# Reading an interface one edit at a time: a two-helix minibinder on a YopX-domain protein

One residue stands out at this site: a tryptophan on a strand of the target, broad and aromatic, with an acidic residue close enough for a single binder side chain to reach both. The target is a YopX protein domain-containing protein from Flavobacteriales, and the sequence shown may be only one domain of it.

Target sequence: MKNTYKRMPEQIRIDYEDLTETKKVNIYTGGLYMDYKGEPFTGFAVGTDYASGKREVTWEQQYVKGEGIGWSIDYYNNGMIKNESLDIGATNVYFVEYDEEGNSLGDNFFAEDLLEELCEIIGEDPKNAKPLELN

Starting binder, 65 residues: MVEELEEALRNTKMAQQNFHYLVKKGGVDIEIAEEVLLAYSQAIWKLRKAIKIERYKEAFRELFG

This is the structural model for those sequences.
């Protein structure tokens, strides 16, 4: 169950603390460029804590060539997904929220016209921009 | 309180998005836009760290008291 990522689980996951901010912003996307070991990062950075006594993933952010592009996921303390978004930097394209039992509380597109381009960039199927069946 | 910090994080992301919309409309000097967008990104990262710290404090309180 640990490290069972639901969105694009084949991509690399690293601890967000291993990222280095570059102090450069892409004006078009509104996002900050991030490096990993001296190179633009592609994959997921994860936030973790040990508040439960074990390493827990509390959030994830997808990157493509240093930019925050793709999935952004927050988790409840119980490990269930709290919400998910598809973003291009500062622009939210899709958003879905869940309760602690995994039931969808609703979803919405905020820039649906950008969905296909975003999915092409990250290698995602646009049909996956919908609530997960978490139980 | 973790919930209040999470609300602050959501509000900061919203503000970042709204500001970026103004930048895309071309009404903001480029150097100012870069500085403000950088500040928003840094604030978001700092808020995530603050949430992590506060969750750790709450766990300690439950454990010891």
């Amino acid at each position: 169950m640990k490290n069972t990522y639901k969105r694009m689980p084949e991509q690399i996951r690293i601890d967000y603390e291993d990222l280095t901010e570059t102090k450069k912003v892409n004006i078009y996307t509104g996002g900050l460029y991030m490096d990993y070991k001296g190179e633009p990062f592609t994959g997921f950075a994860v936030g973790t804590d040990y508040a439960s006594g074990k390493r827990e993933v509390t959030w994830e952010q997808q990157y493509v060539k240093g930019e925050g592009i793709g999935w952004s996921i927050d988790y409840y303390n119980n490990g269930m997904i709290k919400n998910e978004s598809l973003d291009i930097g500062a622009t939210n394209v899709y958003f879905v929220e869940y309760d602690e039992e995994g039931n969808s509380l609703g979803d919405n597109f905020f820039a649906e016209d950008l969905l296909e381009e975003l999915c092409e960039i990250i290698g995602e199927d646009p049909k996956n921009a919908k609530p997960l069946e978490l139980n | 309180m973790v919930e209040e910090l999470e609300e602050a994080l959501r509000n900061t992301k919203m503000a970042q998005q709204n500001f970026h919309y103004l930048v895309k409309k071309g009404g903001v000097d480029i150097e100012i836009a870069e500085e403000v967008l950088l500040a928003y990104s840094q604030a978001i990262w700092k808020l995530r760290k603050a949430i992590k710290i506060e969750r750790y404090k709450e766990a300690f309180r439950e454990l010891f008291g």

The tryptophan is W59 and its acidic neighbour is D74. In the starting model, binder residue R48 served both, packing on W59 and forming a salt bridge with D74. R48 sits on helix 2, which supplied most of the interface. Nearby on that helix, W45 packed on target residues Y16, L19 and M34, while R55 paired with D49. Towards the other edge of the site, L37 and L38 covered a greasy patch around V25 and I27. Helix 1 added H20, which hydrogen-bonded to the target's backbone at I27, Y28 and G30.

Nothing here was tested at the bench: the structures and the outcomes alike are computed. Each mutant was compared with the template, meaning the best design so far, and replaced it only if it was predicted to bind better.

## 1. Q16R with K57N

Q16 sat on helix 1 and K57 near the end of helix 2. With both edits made, the mutant was predicted to bind better than the starting design, and it became the template. R16 still packed on the target's A90, as Q16 had, and position 57 had no steady target contact before or after. The new contacts came from the neighbouring Q17, which packed on A90 and T91 and hydrogen-bonded to the backbone of N92. R16 may have helped to settle that end of the helix, but the edits came together, so neither can be credited alone.

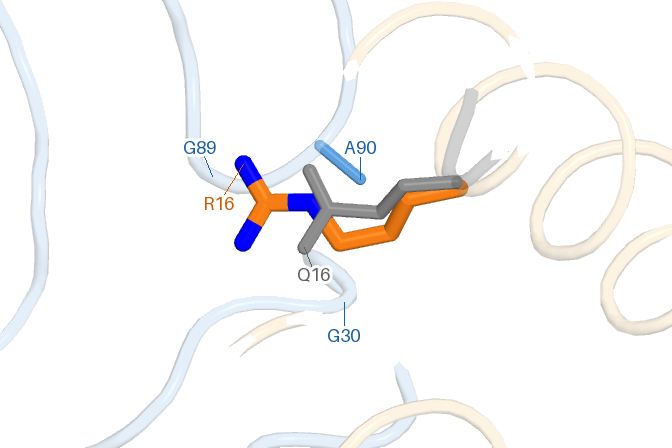
Binder edit Q16R near target residues G30, G89 and A90, with the old side chain in gray, the new one in orange and the target's residues in blue. Throughout, dashed lines are the polar contacts of just the one model drawn; the description keeps to bonds found in a majority of the models.

## 2. R48Y

This edit put an aromatic ring in place of the arginine that faced W59 and D74. The mutant was predicted to bind worse, and the template stayed as it was. Y48 still packed on W59, but the salt bridge with D74 was gone. That loss is the visible difference, since tyrosine carries no positive charge, though one mutant cannot show that it caused the drop.

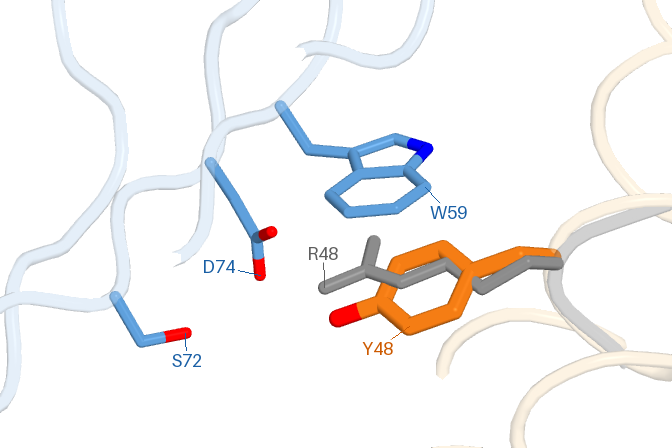
Binder edit R48Y near target residues W59, S72 and D74.

## 3. Y56D

Position 56 lies towards the end of helix 2, where Y56 made only slight contact with the target's A51. Replacing it with aspartate brought a predicted gain, and the mutant became the new template. D56 packed on D49 and hydrogen-bonded to the backbone of Y50, while R55 now also packed on D49 and A51. There were costs: D56 lay near the like-charged D49, and the salt bridges from E6 to K82 and from K52 to E17 disappeared. A small polar side chain probably suits the exposed backbone here better than a bulky ring, but the contacts do not fully account for the gain.

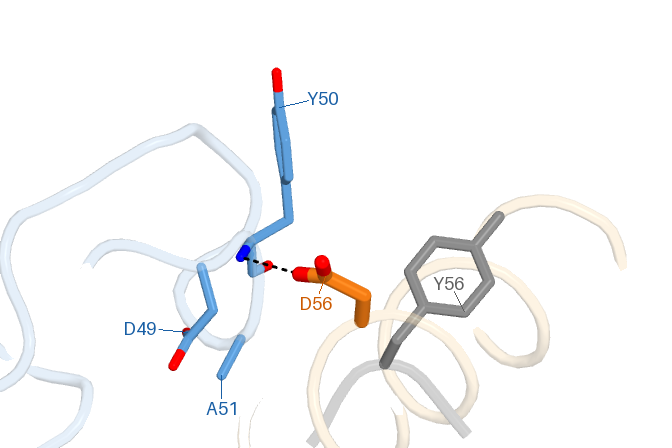
Binder edit Y56D near target residues D49, Y50 and A51.

## 4. R48E

Here the charge at position 48 was reversed. The predicted effect was strongly negative, and the edit was dropped. In the template, R48 packed on W59 and paired with D74; E48 could not be placed reliably at all. The likely reason is simple electrostatics, as glutamate and D74 are both negative and should repel.

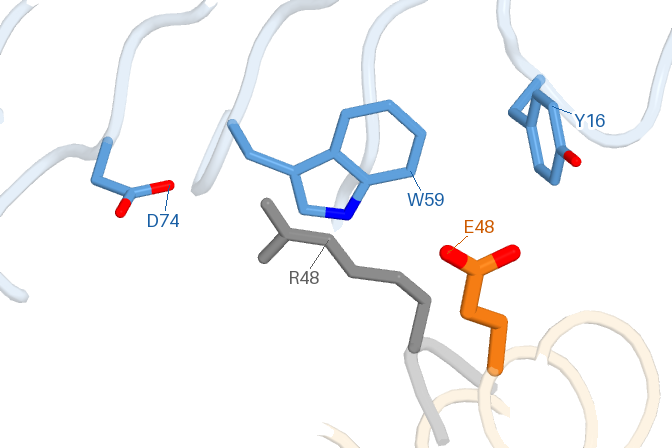
Binder edit R48E near target residues Y16, W59 and D74.

## 5. E6Q

E6, on helix 1, had no steady target contact in the template, although it had paired with K82 in the starting design. Swapping it for the uncharged glutamine gave a predicted loss, so E6 was kept. Q6 only grazed K82. Elsewhere, R16 gained a hydrogen bond to the backbone of G89, and F60 lost its packing on Y50. Removing a negative charge near a lysine may have hurt, but the contacts give no firm explanation.

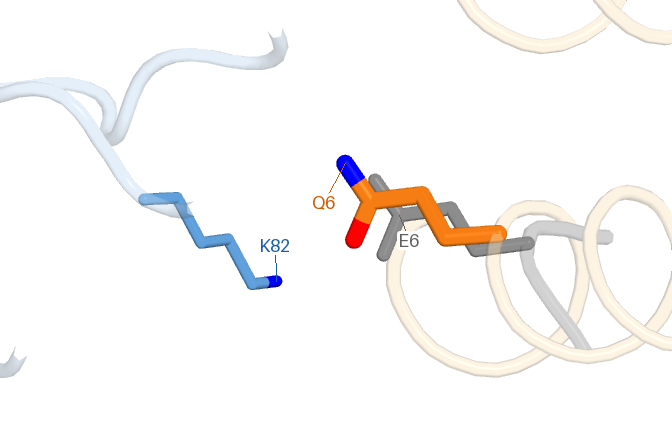
Binder edit E6Q near target residue K82.

## 6. R48F with R55L

Both edits replaced a helix 2 arginine with a greasy side chain. The mutant was predicted to bind much worse, and the template did not change. R48 had paired with D74, and R55 with D49, where it also packed on D49 and A51 and hydrogen-bonded to N77. Neither replacement could be placed with any confidence. Giving up two positive charges that faced two aspartates is a plausible cause, but the pair does not show which edit mattered more.

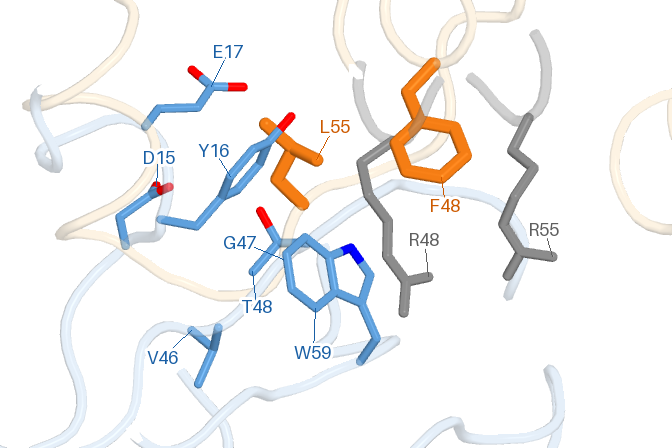
Binder edits R48F and R55L, laid onto the earlier design's pose, near target residues D15, Y16, E17, V46, G47, T48 and W59.

## 7. F60L

F60, near the end of helix 2, packed on the target's Y50. Exchanging it for leucine left predicted binding about where it was, and the edit was not carried forward. L60 made no steady contact with the target. The ring's packing on Y50 therefore seems to contribute little in the model.

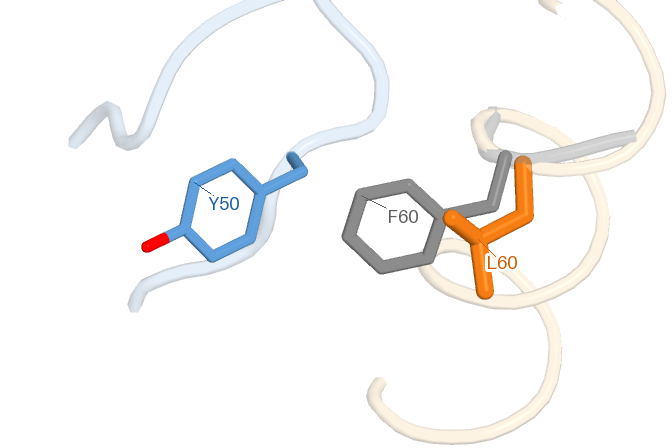
Binder edit F60L near target residue Y50.

## 8. R48W with K49W

Two neighbouring basic residues on helix 2 became tryptophans. The predicted effect was negative, and the template held. W48 packed on Y16, G47 and W59, a broader footprint than R48 had, but it lost the salt bridge with D74. W49 packed on E17, whereas K49 had packed on Y16. Extra aromatic contact evidently did not make up for the change, perhaps because two positive charges had gone from beside the acidic D74 and E17. The two edits cannot be separated here.

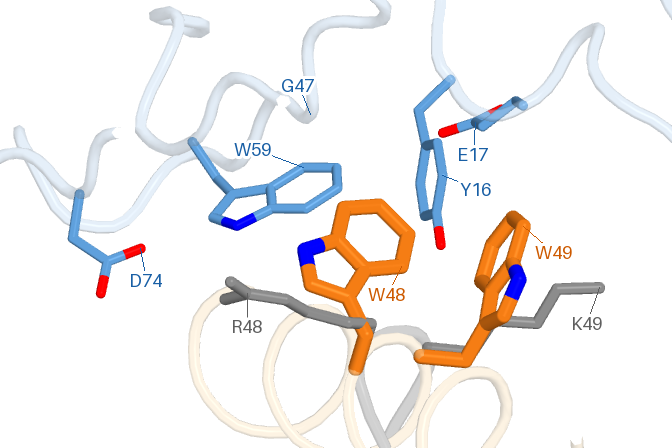
Binder edits R48W and K49W near target residues Y16, E17, G47, W59 and D74.

## 9. K49V

This edit changed position 49 alone, trading a long basic side chain for a short greasy one. Predicted binding hardly moved, and K49 stayed. The packing on Y16 was lost and V49 found no steady contact to replace it. In the model, then, K49's contact with Y16 looks dispensable.

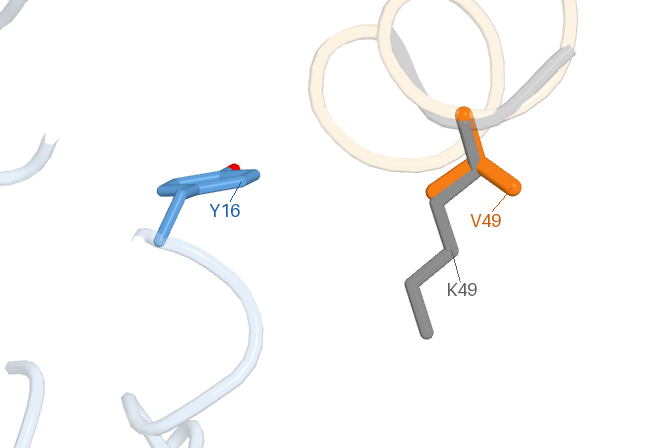
Binder edit K49V near target residue Y16.

## 10. R48L

Leucine at position 48 keeps some bulk but carries no charge. The mutant came out level with the template, which was retained. L48 still packed on W59, while the salt bridge with D74 was lost. This complicates the reading of R48Y, which kept and lost the same contacts yet was predicted to bind worse. The missing salt bridge cannot be the whole story, and the contacts do not say why leucine is tolerated better than tyrosine.

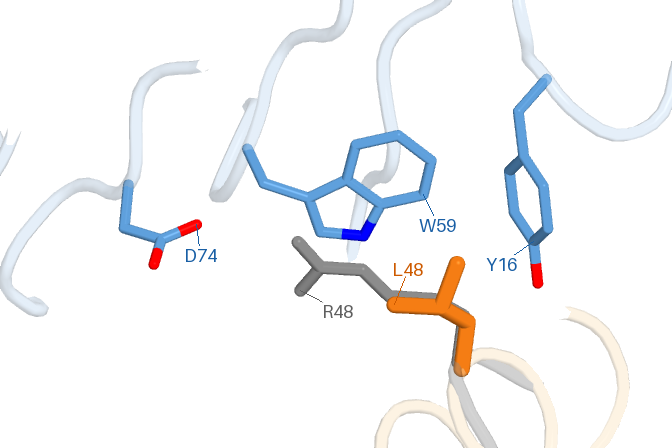
Binder edit R48L near target residues Y16, W59 and D74.

## 11. D56E

Glutamate is aspartate with a slightly longer side chain. No real change was predicted, and D56 remained. E56 kept both the packing on D49 and the hydrogen bond to the backbone of Y50. Around it, E6 regained its salt bridge with K82, A59 shifted its packing from Y50 to A51, and F60 lost its contact with Y50. Similar chemistry at position 56 probably explains the similar result.

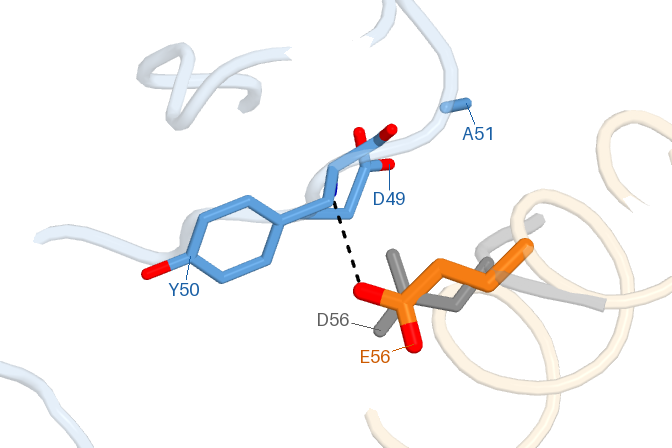
Binder edit D56E near target residues D49, Y50 and A51.

## 12. F60Y

Tyrosine preserves the ring of F60 and adds a hydroxyl group. Predicted binding was again much the same, and the template stood. Y60 had no steady contact with the target, so the packing on Y50 was lost, as it was with F60L. Both mutants suggest that this contact is not a major support.

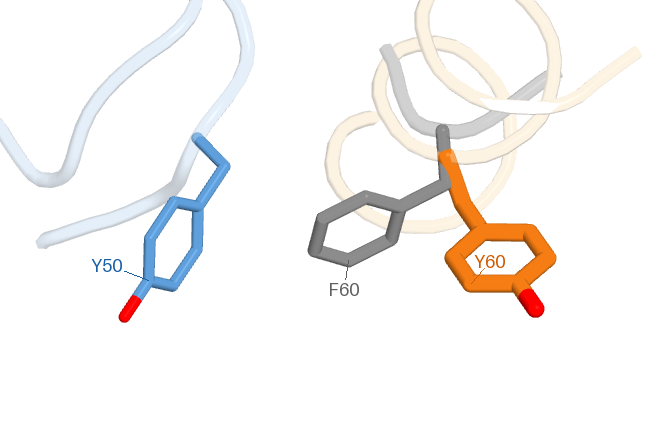
Binder edit F60Y near target residue Y50.

## 13. R16P with D56R

One edit placed a proline in helix 1; the other reversed the charge at position 56. Together they were predicted to bind much worse, and neither was kept. The template's R16 packed on A90, and D56 packed on D49 and hydrogen-bonded to the backbone of Y50. Neither new residue could be placed reliably. Proline commonly disrupts helices, which makes it a natural suspect, but D56R was not tried alone.

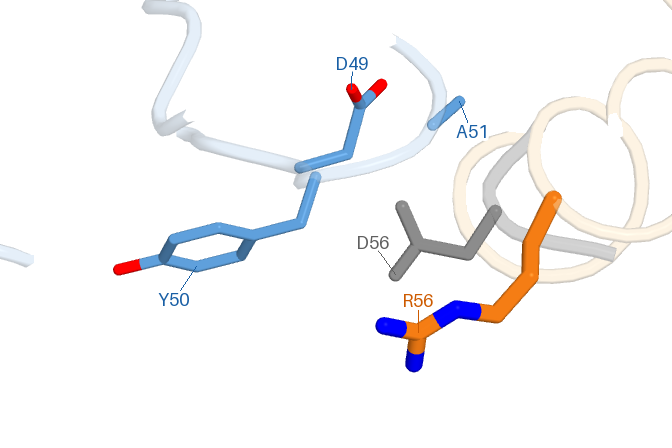
Binder edit D56R near target residues D49, Y50 and A51.

## 14. R48N with F60V

These edits shortened two helix 2 side chains. A large predicted loss followed, and the template was left alone. N48 reached neither W59 nor D74, and V60 no longer packed on Y50. Since F60L and F60Y lost the same Y50 contact at little cost, the short, uncharged N48 is the likelier cause, though the pair does not prove it.

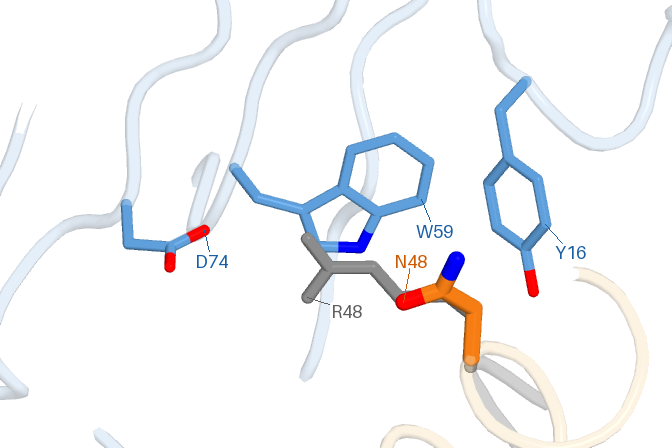
Binder edit R48N near target residues Y16, W59 and D74.

## 15. W45R

W45, in the middle of helix 2, packed on Y16, L19 and M34. Replacing this large aromatic with arginine gave a predicted gain, and the mutant became the template. R45 gave up L19 but kept packing on M34, hydrogen-bonded to Y16, and both packed on and formed a salt bridge with E21. Nearby, E34 gained packing on V25 and Q42 gained packing on E21. The new pairing of opposite charges with E21 is a reasonable explanation.

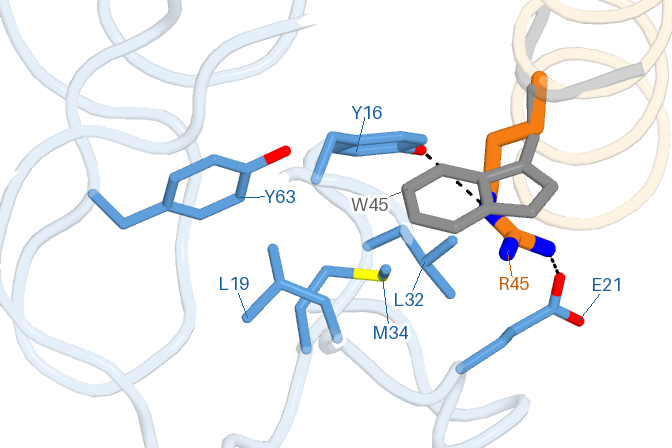
Binder edit W45R near target residues Y16, L19, E21, L32, M34 and Y63.

## 16. R48S with R55K

Both edits fell on helix 2 arginines, one becoming a small polar residue and the other a different basic one. The mutant was predicted to bind worse, so the template kept both arginines. S48 made no steady contact, losing W59 and D74 together. K55 held its packing on D49 and A51 and its salt bridge with D49, but lost the hydrogen bond to N77. R45 gained packing on Y16. The greater loss of contact was at position 48, which may matter more, but the edits were not separated.

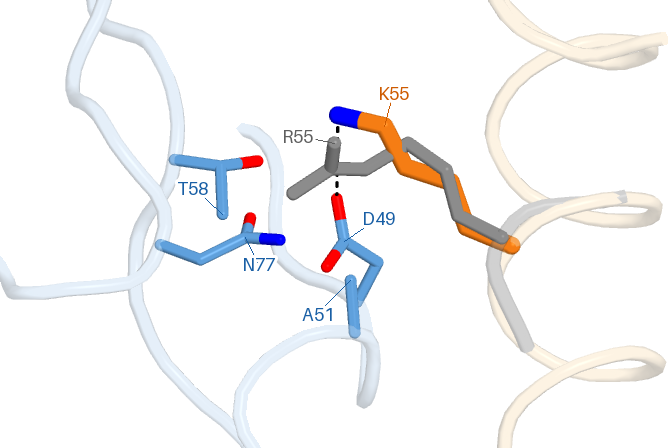
Binder edit R55K near target residues D49, A51, T58 and N77.

The overall best is therefore the template that emerged from W45R. It carries Q16R, K57N, Y56D and W45R, and is predicted to bind far better than the starting design.

Final design: MVEELEEALRNTKMARQNFHYLVKKGGVDIEIAEEVLLAYSQAIRKLRKAIKIERDNEAFRELFG

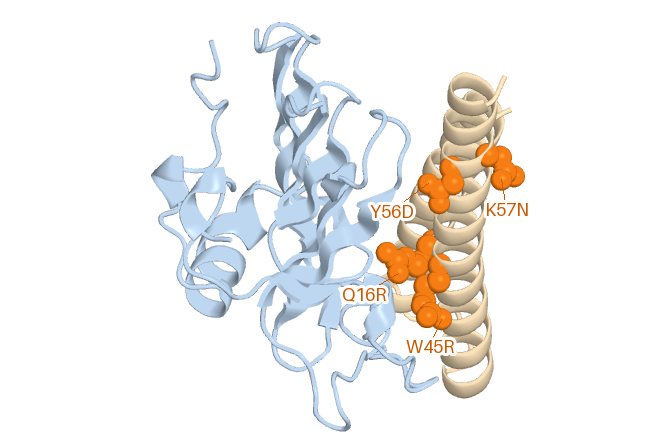
The whole final complex, with the target in pale blue, the binder in pale orange and the side chains that differ from the start as orange spheres.

## What this target wants from a binder

The predictions favor a helix 2 that meets the target's acidic residues with positive charge. At position 48, arginine covers W59 and pairs with D74. Leucine alone did about as well, so the charge is not strictly required, but glutamate was much worse, tyrosine was worse, and the mutants containing asparagine or serine also lost ground. At position 45, arginine, which reaches E21, is favored over tryptophan. At position 55, arginine meets D49 and N77; leucine and lysine appeared only in pairs that did worse, so its own share is uncertain.

Position 56 favors a short acidic side chain that can hydrogen-bond to the backbone of Y50. Aspartate and glutamate were equivalent, despite D49 nearby. On helix 1, glutamate is favored over glutamine at position 6, and arginine at position 16 belongs to a successful pair, although its own effect was never isolated.

Positions 49 and 60 look more forgiving: valine at the first, and leucine or tyrosine at the second, changed little. H20, L37, L38, S41 and Q42 also touch the target in the final model, but they were never varied, so their importance is only inferred from their contacts.

What to avoid, on these predictions, is a negative charge facing D74, a short polar residue beneath W59, and the assumption that more aromatic surface means better binding. Proline within helix 1 is also a poor bet, though it was tried only alongside another edit.